# Swapping side chains on a nanobody against a Saccharibacteria phosphatase

The target is a low molecular weight phosphatase family protein from Candidatus Saccharibacteria.

Target sequence: MKVLFVCYANIGRSQMAKALYNHFTGTNDADSAGVGVDENLPNANTIGQYDGIRNYSNRIRQAMLKYYDIDISNFRRTQLQPDVLSHYDLVVNIAEKQQTPIWLRGDNVIWWDVKDPGLHKEDQVIMDARKKIDAKVKQLIEISNSDGNFKSIDDQIDKEDKNV

Starting nanobody, numbered sequentially along the chain: EVQLVESGGGLVQAGESLRLSCAASGSLIGNYQAGWYRQPPGKQREGVAAILPFGFITYAESVKGRFAISKANAKNTVYLQMNSLRPEDTAVYYCKVLEFVTYYWGQGTQVTVSS

The two are predicted to dock like this:
């Protein structure tokens, strides 16, 4: 199944989800993108080049190596363009709601409520995000293998049902 | 609506310094990404320096050690300190800001460095 994982900066949440989906399925069917990426800048186009304050990208790389033996250093940061959404069977938005462009919606779009770990110094926030994404990716794969309904793991729908 | 206005350009001699400013009019929330680009005469626009998410700062190799980007969130202003200027730094310099999912560009300011 072709899946696009989206977050804001395309450093942490979407890159972990892409890596885990492809790792657990043994495929290259997942891609990732960000809604706040500038691809025309020098030395900021891969995870290995992107070394922000508090070593955020490095801590993501080390977590992926430690828990999965996956090296994401050469993974590219990609700006999401609206015209690519139709190329995917499913689009998973992991960005904050207020950071989500209005065109990032449709019947094939779901949302996962995962806090941005890049705003925190503590490794535990990265580990909590990793655990949640691991679990959500595994659920997604199970649903895909059983021809199930992906809306069952859409955190937006769960929120709306609680308000009814 | 946000408008970006660059200032601080001009004509200088090689080895001199300039400080470019990019002031935002309108409402910018202080958590934005900012960058400087330049277009040399007859060439394509190229990235020079940027402040990216989580405090990452990047520079083109040709300006590392000579240029410094900073921002003053209270003033909604982005700066480019350009030291040890060279004739090859001659270009129109543009400010770019990303706030959430919206890109803003300035109109540009000319920097000319004479031999």
């Amino acid at each position: 199944m072709k899946v696009l994982f989206v977050c804001y900066a395309n450093i942490g949440r979407s890159q972990m989800a892409k890596a885990l989906y492809n790792h657990f399925t043994g495929t290259n069917d997942a891609d990732s993108a960000g809604v706040g990426v500038d691809e025309n800048l020098p030395n900021a186009n891969t995870i290995g080049q992107y070394d922000g304050i508090r070593n955020y990208s490095n801590r993501i790389r080390q977590a992926m190596l430690k828990y999965y033996d996956i090296d994401i250093s050469n993974f590219r940061r990609t700006q999401l363009q609206p015209d690519v959404l139709s190329h995917y069977d499913l689009v998973v938005n992991i960005a904050e709601k207020q950071q989500t462009p209005i065109w990032l919606r449709g019947d094939n779009v779901i949302w996962w409520d995962v806090k941005d770990p890049g705003l925190h110094k503590e490794d535990q926030v990265i580990m909590d995000a990793r655990k949640k994404i691991d679990a959500k990716v595994k659920q997604l794969i199970e649903i895909s293998n059983s021809d199930g309904n992906f809306k069952s793991i859409d955190d937006q729908i769960d929120k709306e049902d609680k308000n009814v | 609506e946000v408008q970006l206005v660059e200032s601080g350009g001009g004509l200088v001699q090689a080895g001199e310094s300039l400080r470019l400013s990019c002031a935002a009019s309108g409402s910018l929330i202080g958590n934005y990404q900012a960058g400087w680009y330049r277009q040399p005469p007859g060439k394509q626009r190229e990235g020079v320096a940027a402040i990216l998410p989580f405090g990452f700062i990047t520079y083109a190799e040709s300006v590392k050690g000579r240029f410094a980007i900073s921002k003053a969130n209270a003033k909604n202003t982005v700066y480019l300190q350009m030291n040890s200027l060279r004739p090859e730094d001659t270009a129109v310099y543009y400010c770019k800001v990303l706030e959430f999912v919206t890109y803003y560009w300035g109109q540009g300011t000319q920097v000319t460095v004479s031999s």

Every structure and outcome here is a computer prediction, with nothing measured in the lab.

## 1. What does leucine do in place of Val101?

The binder's Val101, in CDR3, rests against the target's Val35 and Pro101.

Result: The swap is predicted to weaken binding sharply, and no reliable pose emerges. Leucine's extra length may be hard to fit here.

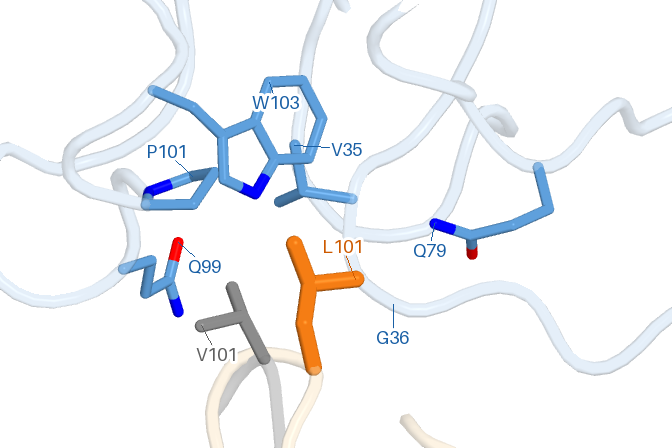
Leucine in place of Val101 near target Val35 and Pro101, with the old side chain gray, the new one orange and target residues blue. Dashes in these pictures mark polar contacts in a single prediction; only those that persist from model to model count as bonds in the text.

## 2. What about tyrosine in place of Phe54 and alanine in place of Thr58?

Both sit in the binder's CDR2. Phe54 nestles among target Ala9, Ile11, Tyr56, Asp116, Gly118 and Leu119, with a backbone hydrogen bond to Ile53. Thr58 hydrogen-bonds to the backbone of target Pro42.

Result: The pair ranks about level, so neither swap is kept. Tyr54 retains the packing and hydrogen-bonds to target Asp116. The bonds to Ile53 and Pro42 disappear, as does one from binder Gln33 to target Tyr8. Gains and losses may cancel.

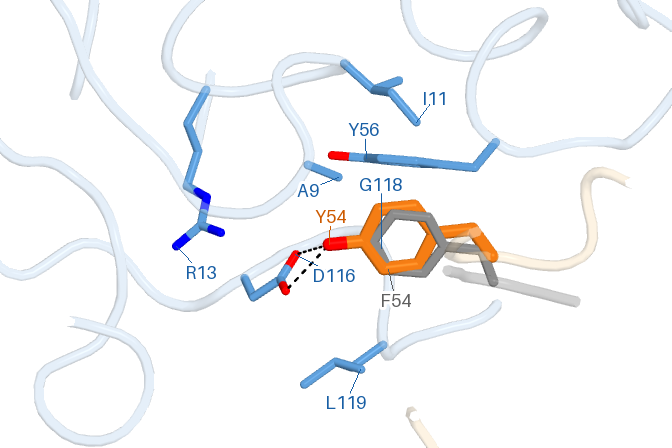
Tyrosine in place of Phe54, with target Ala9, Ile11, Tyr56 and Asp116.

## 3. How does leucine fare in place of Phe54?

This keeps a hydrophobic side chain beside target Ala9, Ile11 and Tyr56, but removes the ring.

Result: It comes out far behind in the prediction, without a dependable pose. Being greasy is apparently not enough, and the flat ring may matter.

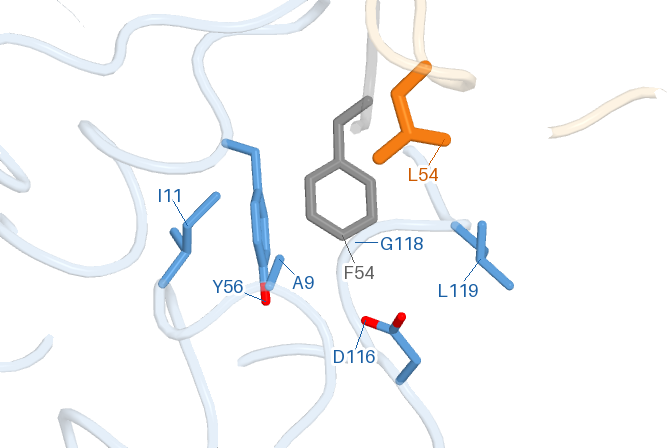
Leucine in place of Phe54, overlaid on the earlier pose, with target Ala9, Ile11 and Tyr56.

## 4. What follows from valine in place of Pro53 and serine in place of Phe54?

The binder's Pro53 touches target Ala9, and its backbone hydrogen-bonds to target Tyr50. Next door, Phe54 also leans on Ala9.

Result: The variant ranks much lower and cannot be placed with confidence. Losing the ring is a plausible cause, though this round cannot separate the swaps.

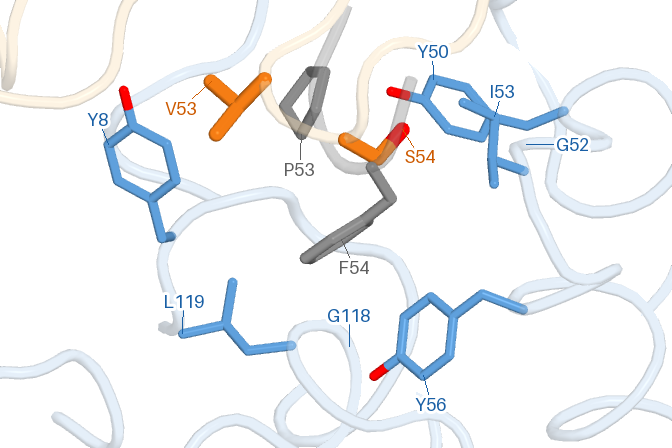
Valine in place of Pro53 and serine in place of Phe54, overlaid on the earlier pose, with target Tyr8, Tyr50 and Tyr56.

## 5. What does aspartate do in place of Phe54?

A short, charged side chain replaces the ring lying against target Ile11, Tyr56 and Asp116.

Result: Predicted binding weakens, and the pose is uncertain. Aspartate probably covers little of this patch and may repel the target's Asp116.

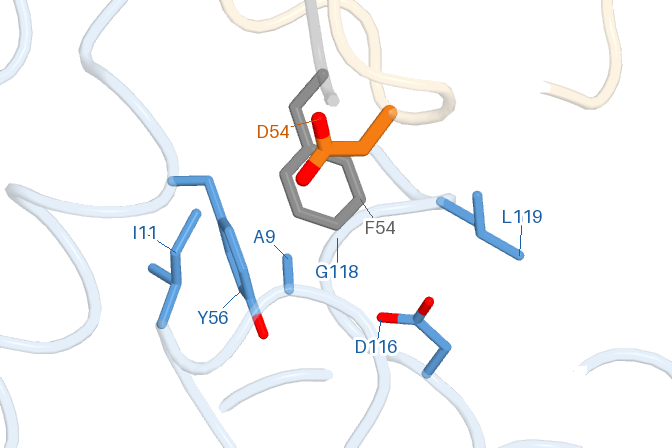
Aspartate in place of Phe54, with target Ile11, Tyr56 and Asp116.

## 6. How about isoleucine in place of Gln33?

The binder's Gln33, in CDR1, hydrogen-bonds to target Tyr8 and the backbone of Gly36.

Result: The design falls far behind in the prediction, with no trustworthy pose. Isoleucine's side chain cannot make those bonds, which likely explains the drop.

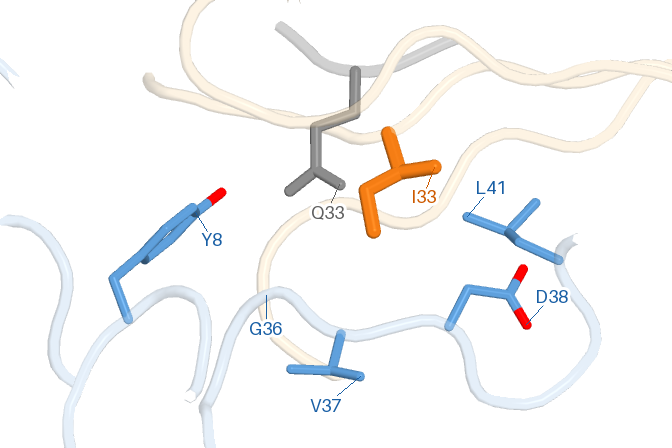
Isoleucine in place of Gln33, with target Tyr8 and Gly36.

## 7. What happens with glutamine in place of Phe56?

The binder's Phe56, in CDR2, lies along a target loop at Tyr50, Asp51 and Gly52.

Result: The swap is predicted to weaken binding greatly, leaving the pose unresolved. A flexible amide may be a poor substitute for a flat ring against this loop.

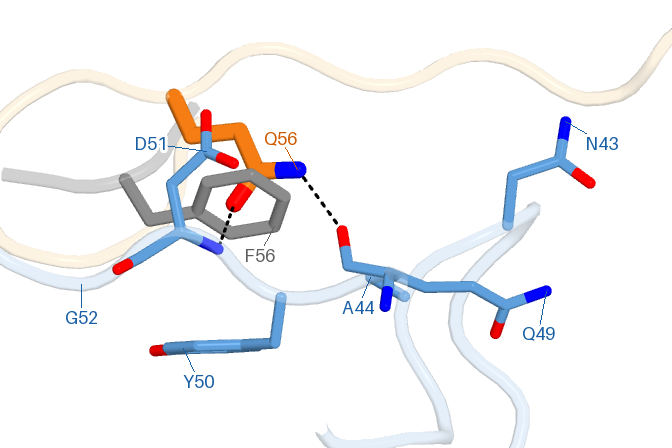
Glutamine in place of Phe56, with target Tyr50, Asp51 and Gly52.

## 8. What does glutamate do in place of Gly55?

The binder's Gly55 sits between the CDR2 phenylalanines and only grazes target Ile53.

Result: It ranks higher, and Glu55 enters the working design. The new side chain just brushes target Ile53 and Arg54. Attraction to the arginine is conceivable, but these faint contacts do not explain the gain.

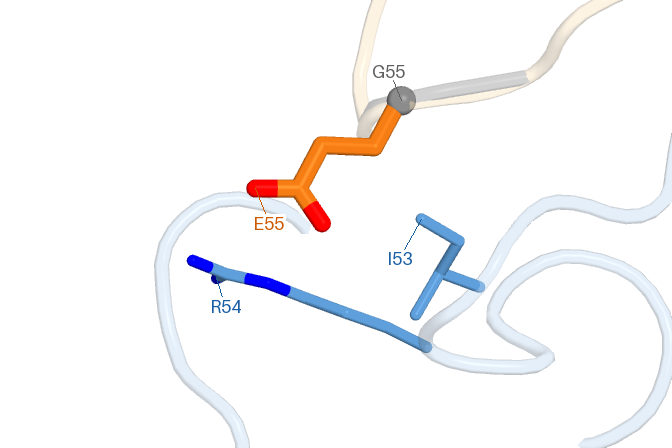
Glutamate in place of Gly55, with target Ile53 and Arg54.

## 9. With Glu55 present, how does glutamine fare in place of Phe56?

In the working design, binder Phe56 touches target Ala44 as well as Tyr50, Asp51 and Gly52.

Result: Again the variant ranks far lower and lacks a credible pose. The new neighbor does not seem to make up for the missing ring.

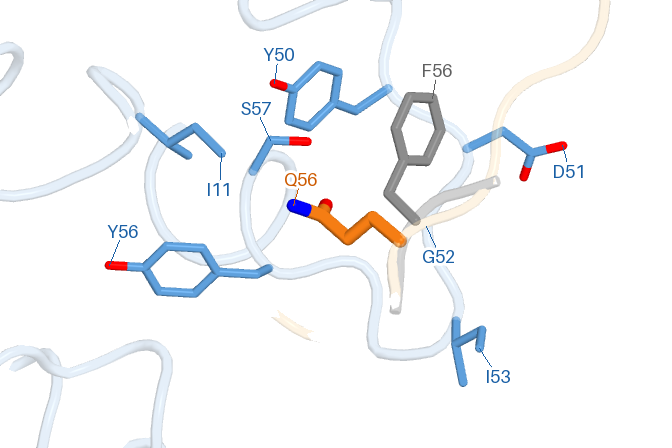
Glutamine in place of Phe56, with target Tyr50, Asp51, Gly52 and Ile53.

## 10. What about serine in place of Phe54 and leucine in place of Phe100?

The binder's Phe54 now contacts target Ala9, Ile11, Tyr56, Asp116 and Gly118. Phe100, in CDR3, leans on target Gln98 and Gln99, both in a helix.

Result: Predicted binding drops steeply, and no pose is convincing. Serine at 54 is shared with round 4, making it the likelier cause, although it is not tested alone.

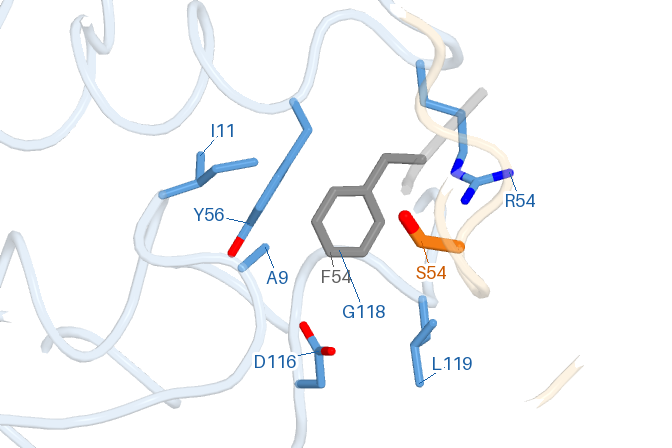
Serine in place of Phe54, with target Ala9, Ile11, Tyr56 and Asp116.

## 11. What does tryptophan do in place of Phe54?

A larger aromatic replaces the binder's ring beside target Ile11, Tyr56 and Gly118.

Result: It comes out well behind in the prediction, with no settled pose. The site seems to select for shape, and the fused rings may be too wide.

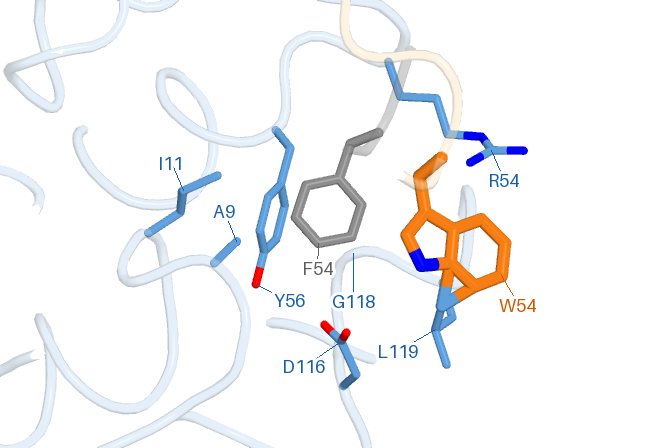
Tryptophan in place of Phe54, with target Ile11, Tyr56 and Gly118.

## 12. How does tryptophan fare in place of Phe56?

The same enlargement goes to the binder ring that covers target Ala44 and Tyr50 through Gly52.

Result: This swap ranks much lower too, and its placement is unreliable. The loop may accommodate a six-membered ring more easily than a bulky indole.

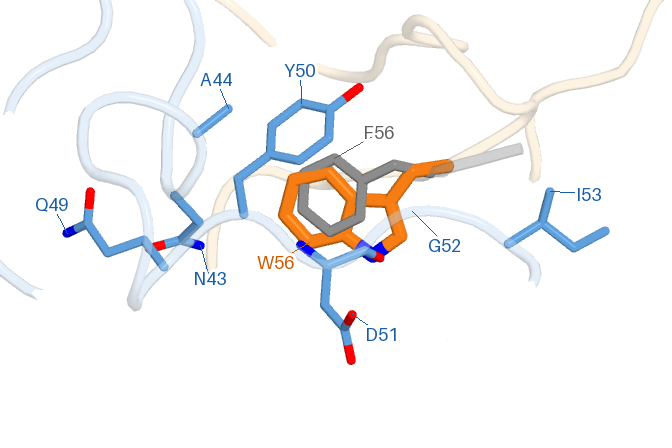
Tryptophan in place of Phe56, with target Ala44, Tyr50, Asp51 and Gly52.

## 13. What does valine alone do in place of Pro53?

The binder's Pro53 still touches target Ala9 and bonds through its backbone to Tyr50.

Result: Predicted binding is essentially unchanged, and proline stays. Valine keeps the backbone bond and contacts target Tyr8 instead of Ala9. This tolerance points to serine as the main problem in round 4.

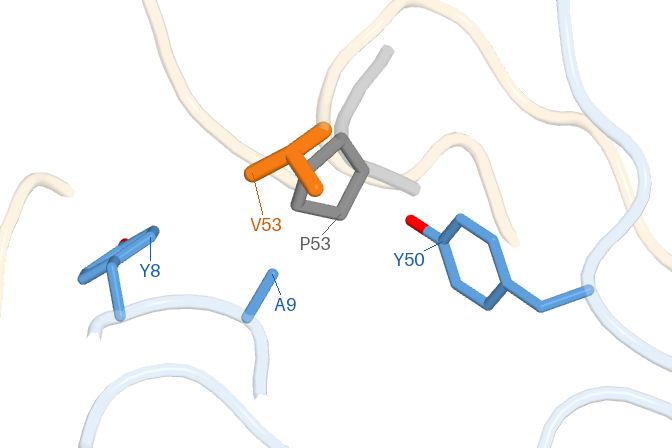
Valine in place of Pro53, with target Tyr8, Ala9 and Tyr50.

## 14. What happens with alanine in place of both Phe56 and Thr58?

These swaps trim the binder's ring from target Ala44 and Tyr50 through Gly52, and remove the hydroxyl bonded to Pro42.

Result: The pair ranks lower. Ala56 holds on to target Tyr50 only, while Ala58 loses the hydrogen bond and scarcely reaches Ala44. Either loss could contribute. Why glutamine at 56 fares worse than this deeper trim is unclear.

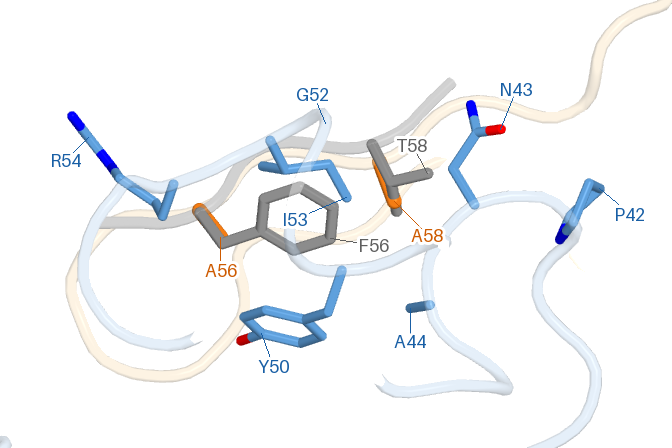
Alanine in place of Phe56 and Thr58, with target Pro42, Ala44, Tyr50 and Gly52.

## 15. What does tyrosine alone do in place of Phe54?

The binder's ring sits against target Ala9, Ile11, Tyr56, Asp116 and Gly118. Unlike in round 2, Thr58 stays and Glu55 is present.

Result: The swap is predicted to strengthen binding and joins the working design. Tyr54 preserves the packing and adds a hydrogen bond to target Asp116, the likely source of the gain. Ala58 may have masked this benefit in round 2, though position 55 also differs.

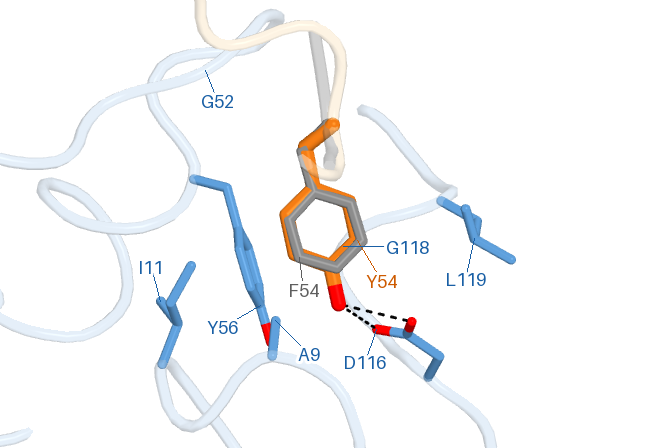
Tyrosine in place of Phe54, with target Ala9, Ile11, Tyr56 and Asp116.

## 16. What about tyrosine in place of Phe56 and leucine in place of Phe100?

The binder's Phe56 covers target Ala44 and Tyr50 through Gly52. Phe100 rests on target Gln98 and Gln99, and its backbone hydrogen-bonds to Tyr8.

Result: The pair comes out ahead in the prediction, and both swaps are kept. Binder Tyr56 retains the packing and adds hydrogen bonds to the backbone of target Asn43 and Gln49. Leu100 keeps Tyr8 and Gln98 but loses Gln99. The new bonds are an appealing explanation, yet neither swap can be credited alone.

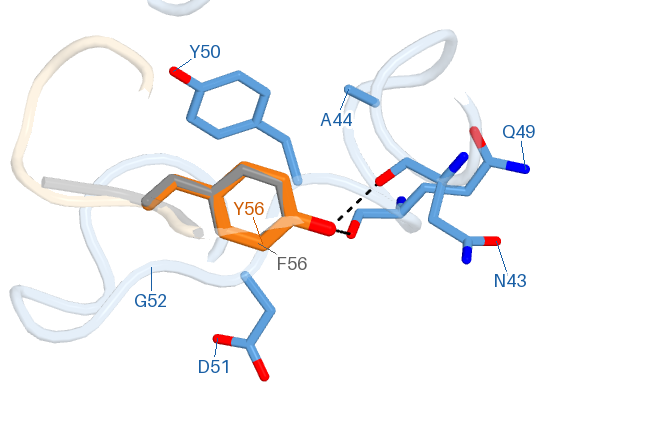
Tyrosine in place of Phe56, with target Asn43, Gln49 and Tyr50.

## 17. How does alanine fare in place of Val101?

The binder's Val101 now sits against target Gln99 and Pro101.

Result: The variant ranks lower. Ala101 touches target Val35, Pro101 and Trp103 and forms a backbone bond with Val35. Binder Gln33, Tyr37 and Pro53 also gain packing. However, Gln33 and Leu100 lose their bonds to target Tyr8, and Leu100 leaves Gln98. The smaller side chain may let the binder shift at a net cost.

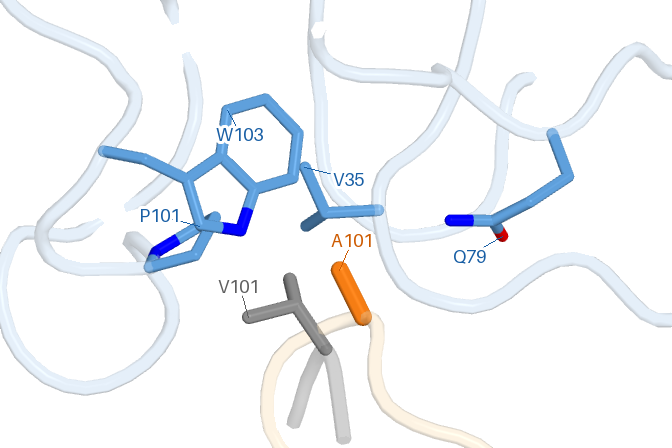
Alanine in place of Val101, with the old binder overlaid on the new pose, near target Val35, Pro101 and Trp103.

## 18. What does asparagine do in place of Leu98?

The binder's Leu98, in CDR3, presses against target Gly36.

Result: Predicted binding weakens substantially. Asn98 hardly reaches Gly36, suggesting that a polar amide cannot replace leucine's close nonpolar contact.

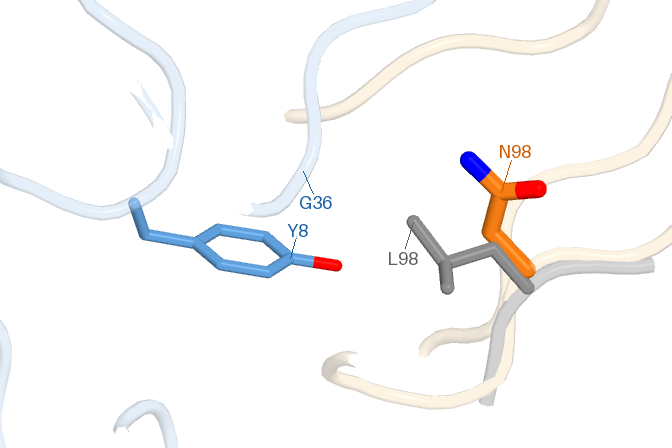
Asparagine in place of Leu98, with target Tyr8 and Gly36.

## What this target wants

The best design comes from round 16 and carries Tyr54, Glu55, Tyr56 and Leu100. It ranks far above the start, with a moderately confident predicted interface.

Final sequence: EVQLVESGGGLVQAGESLRLSCAASGSLIGNYQAGWYRQPPGKQREGVAAILPYEYITYAESVKGRFAISKANAKNTVYLQMNSLRPEDTAVYYCKVLELVTYYWGQGTQVTVSS

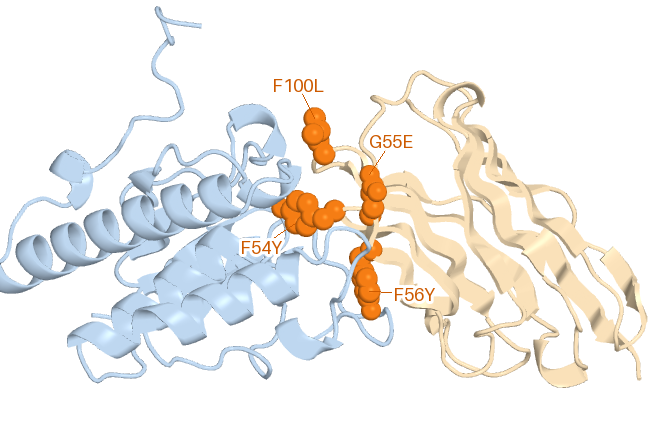
The whole final complex, with the target pale blue, the binder pale orange and the changed side chains as orange spheres.

The predictions favor six-membered aromatic rings at binder positions 54 and 56. Tyrosine at 54 packs around target Ala9, Ile11 and Tyr56 while bonding to Asp116. Tyrosine at 56 covers target Tyr50 through Gly52 and bonds to nearby backbone, though it is tested only together with Leu100. Between them, glutamate is preferred to glycine, and it touches target Ile53 in the final model.

They also favor keeping binder Gln33 for its bonds to target Tyr8 and Gly36, a nonpolar Leu98 against Gly36, and a mid-sized valine at 101. Position 53 accepts proline or valine. Thr58 looks worth keeping, but is never changed alone. The binder's Tyr37 and Lys96 engage target Asp38, and Ala50 and Leu52 pack against Leu41, all untested.

The predictions argue against tryptophan or non-aromatic side chains at 54 and 56, isoleucine at 33, asparagine at 98, and either leucine or alanine at 101.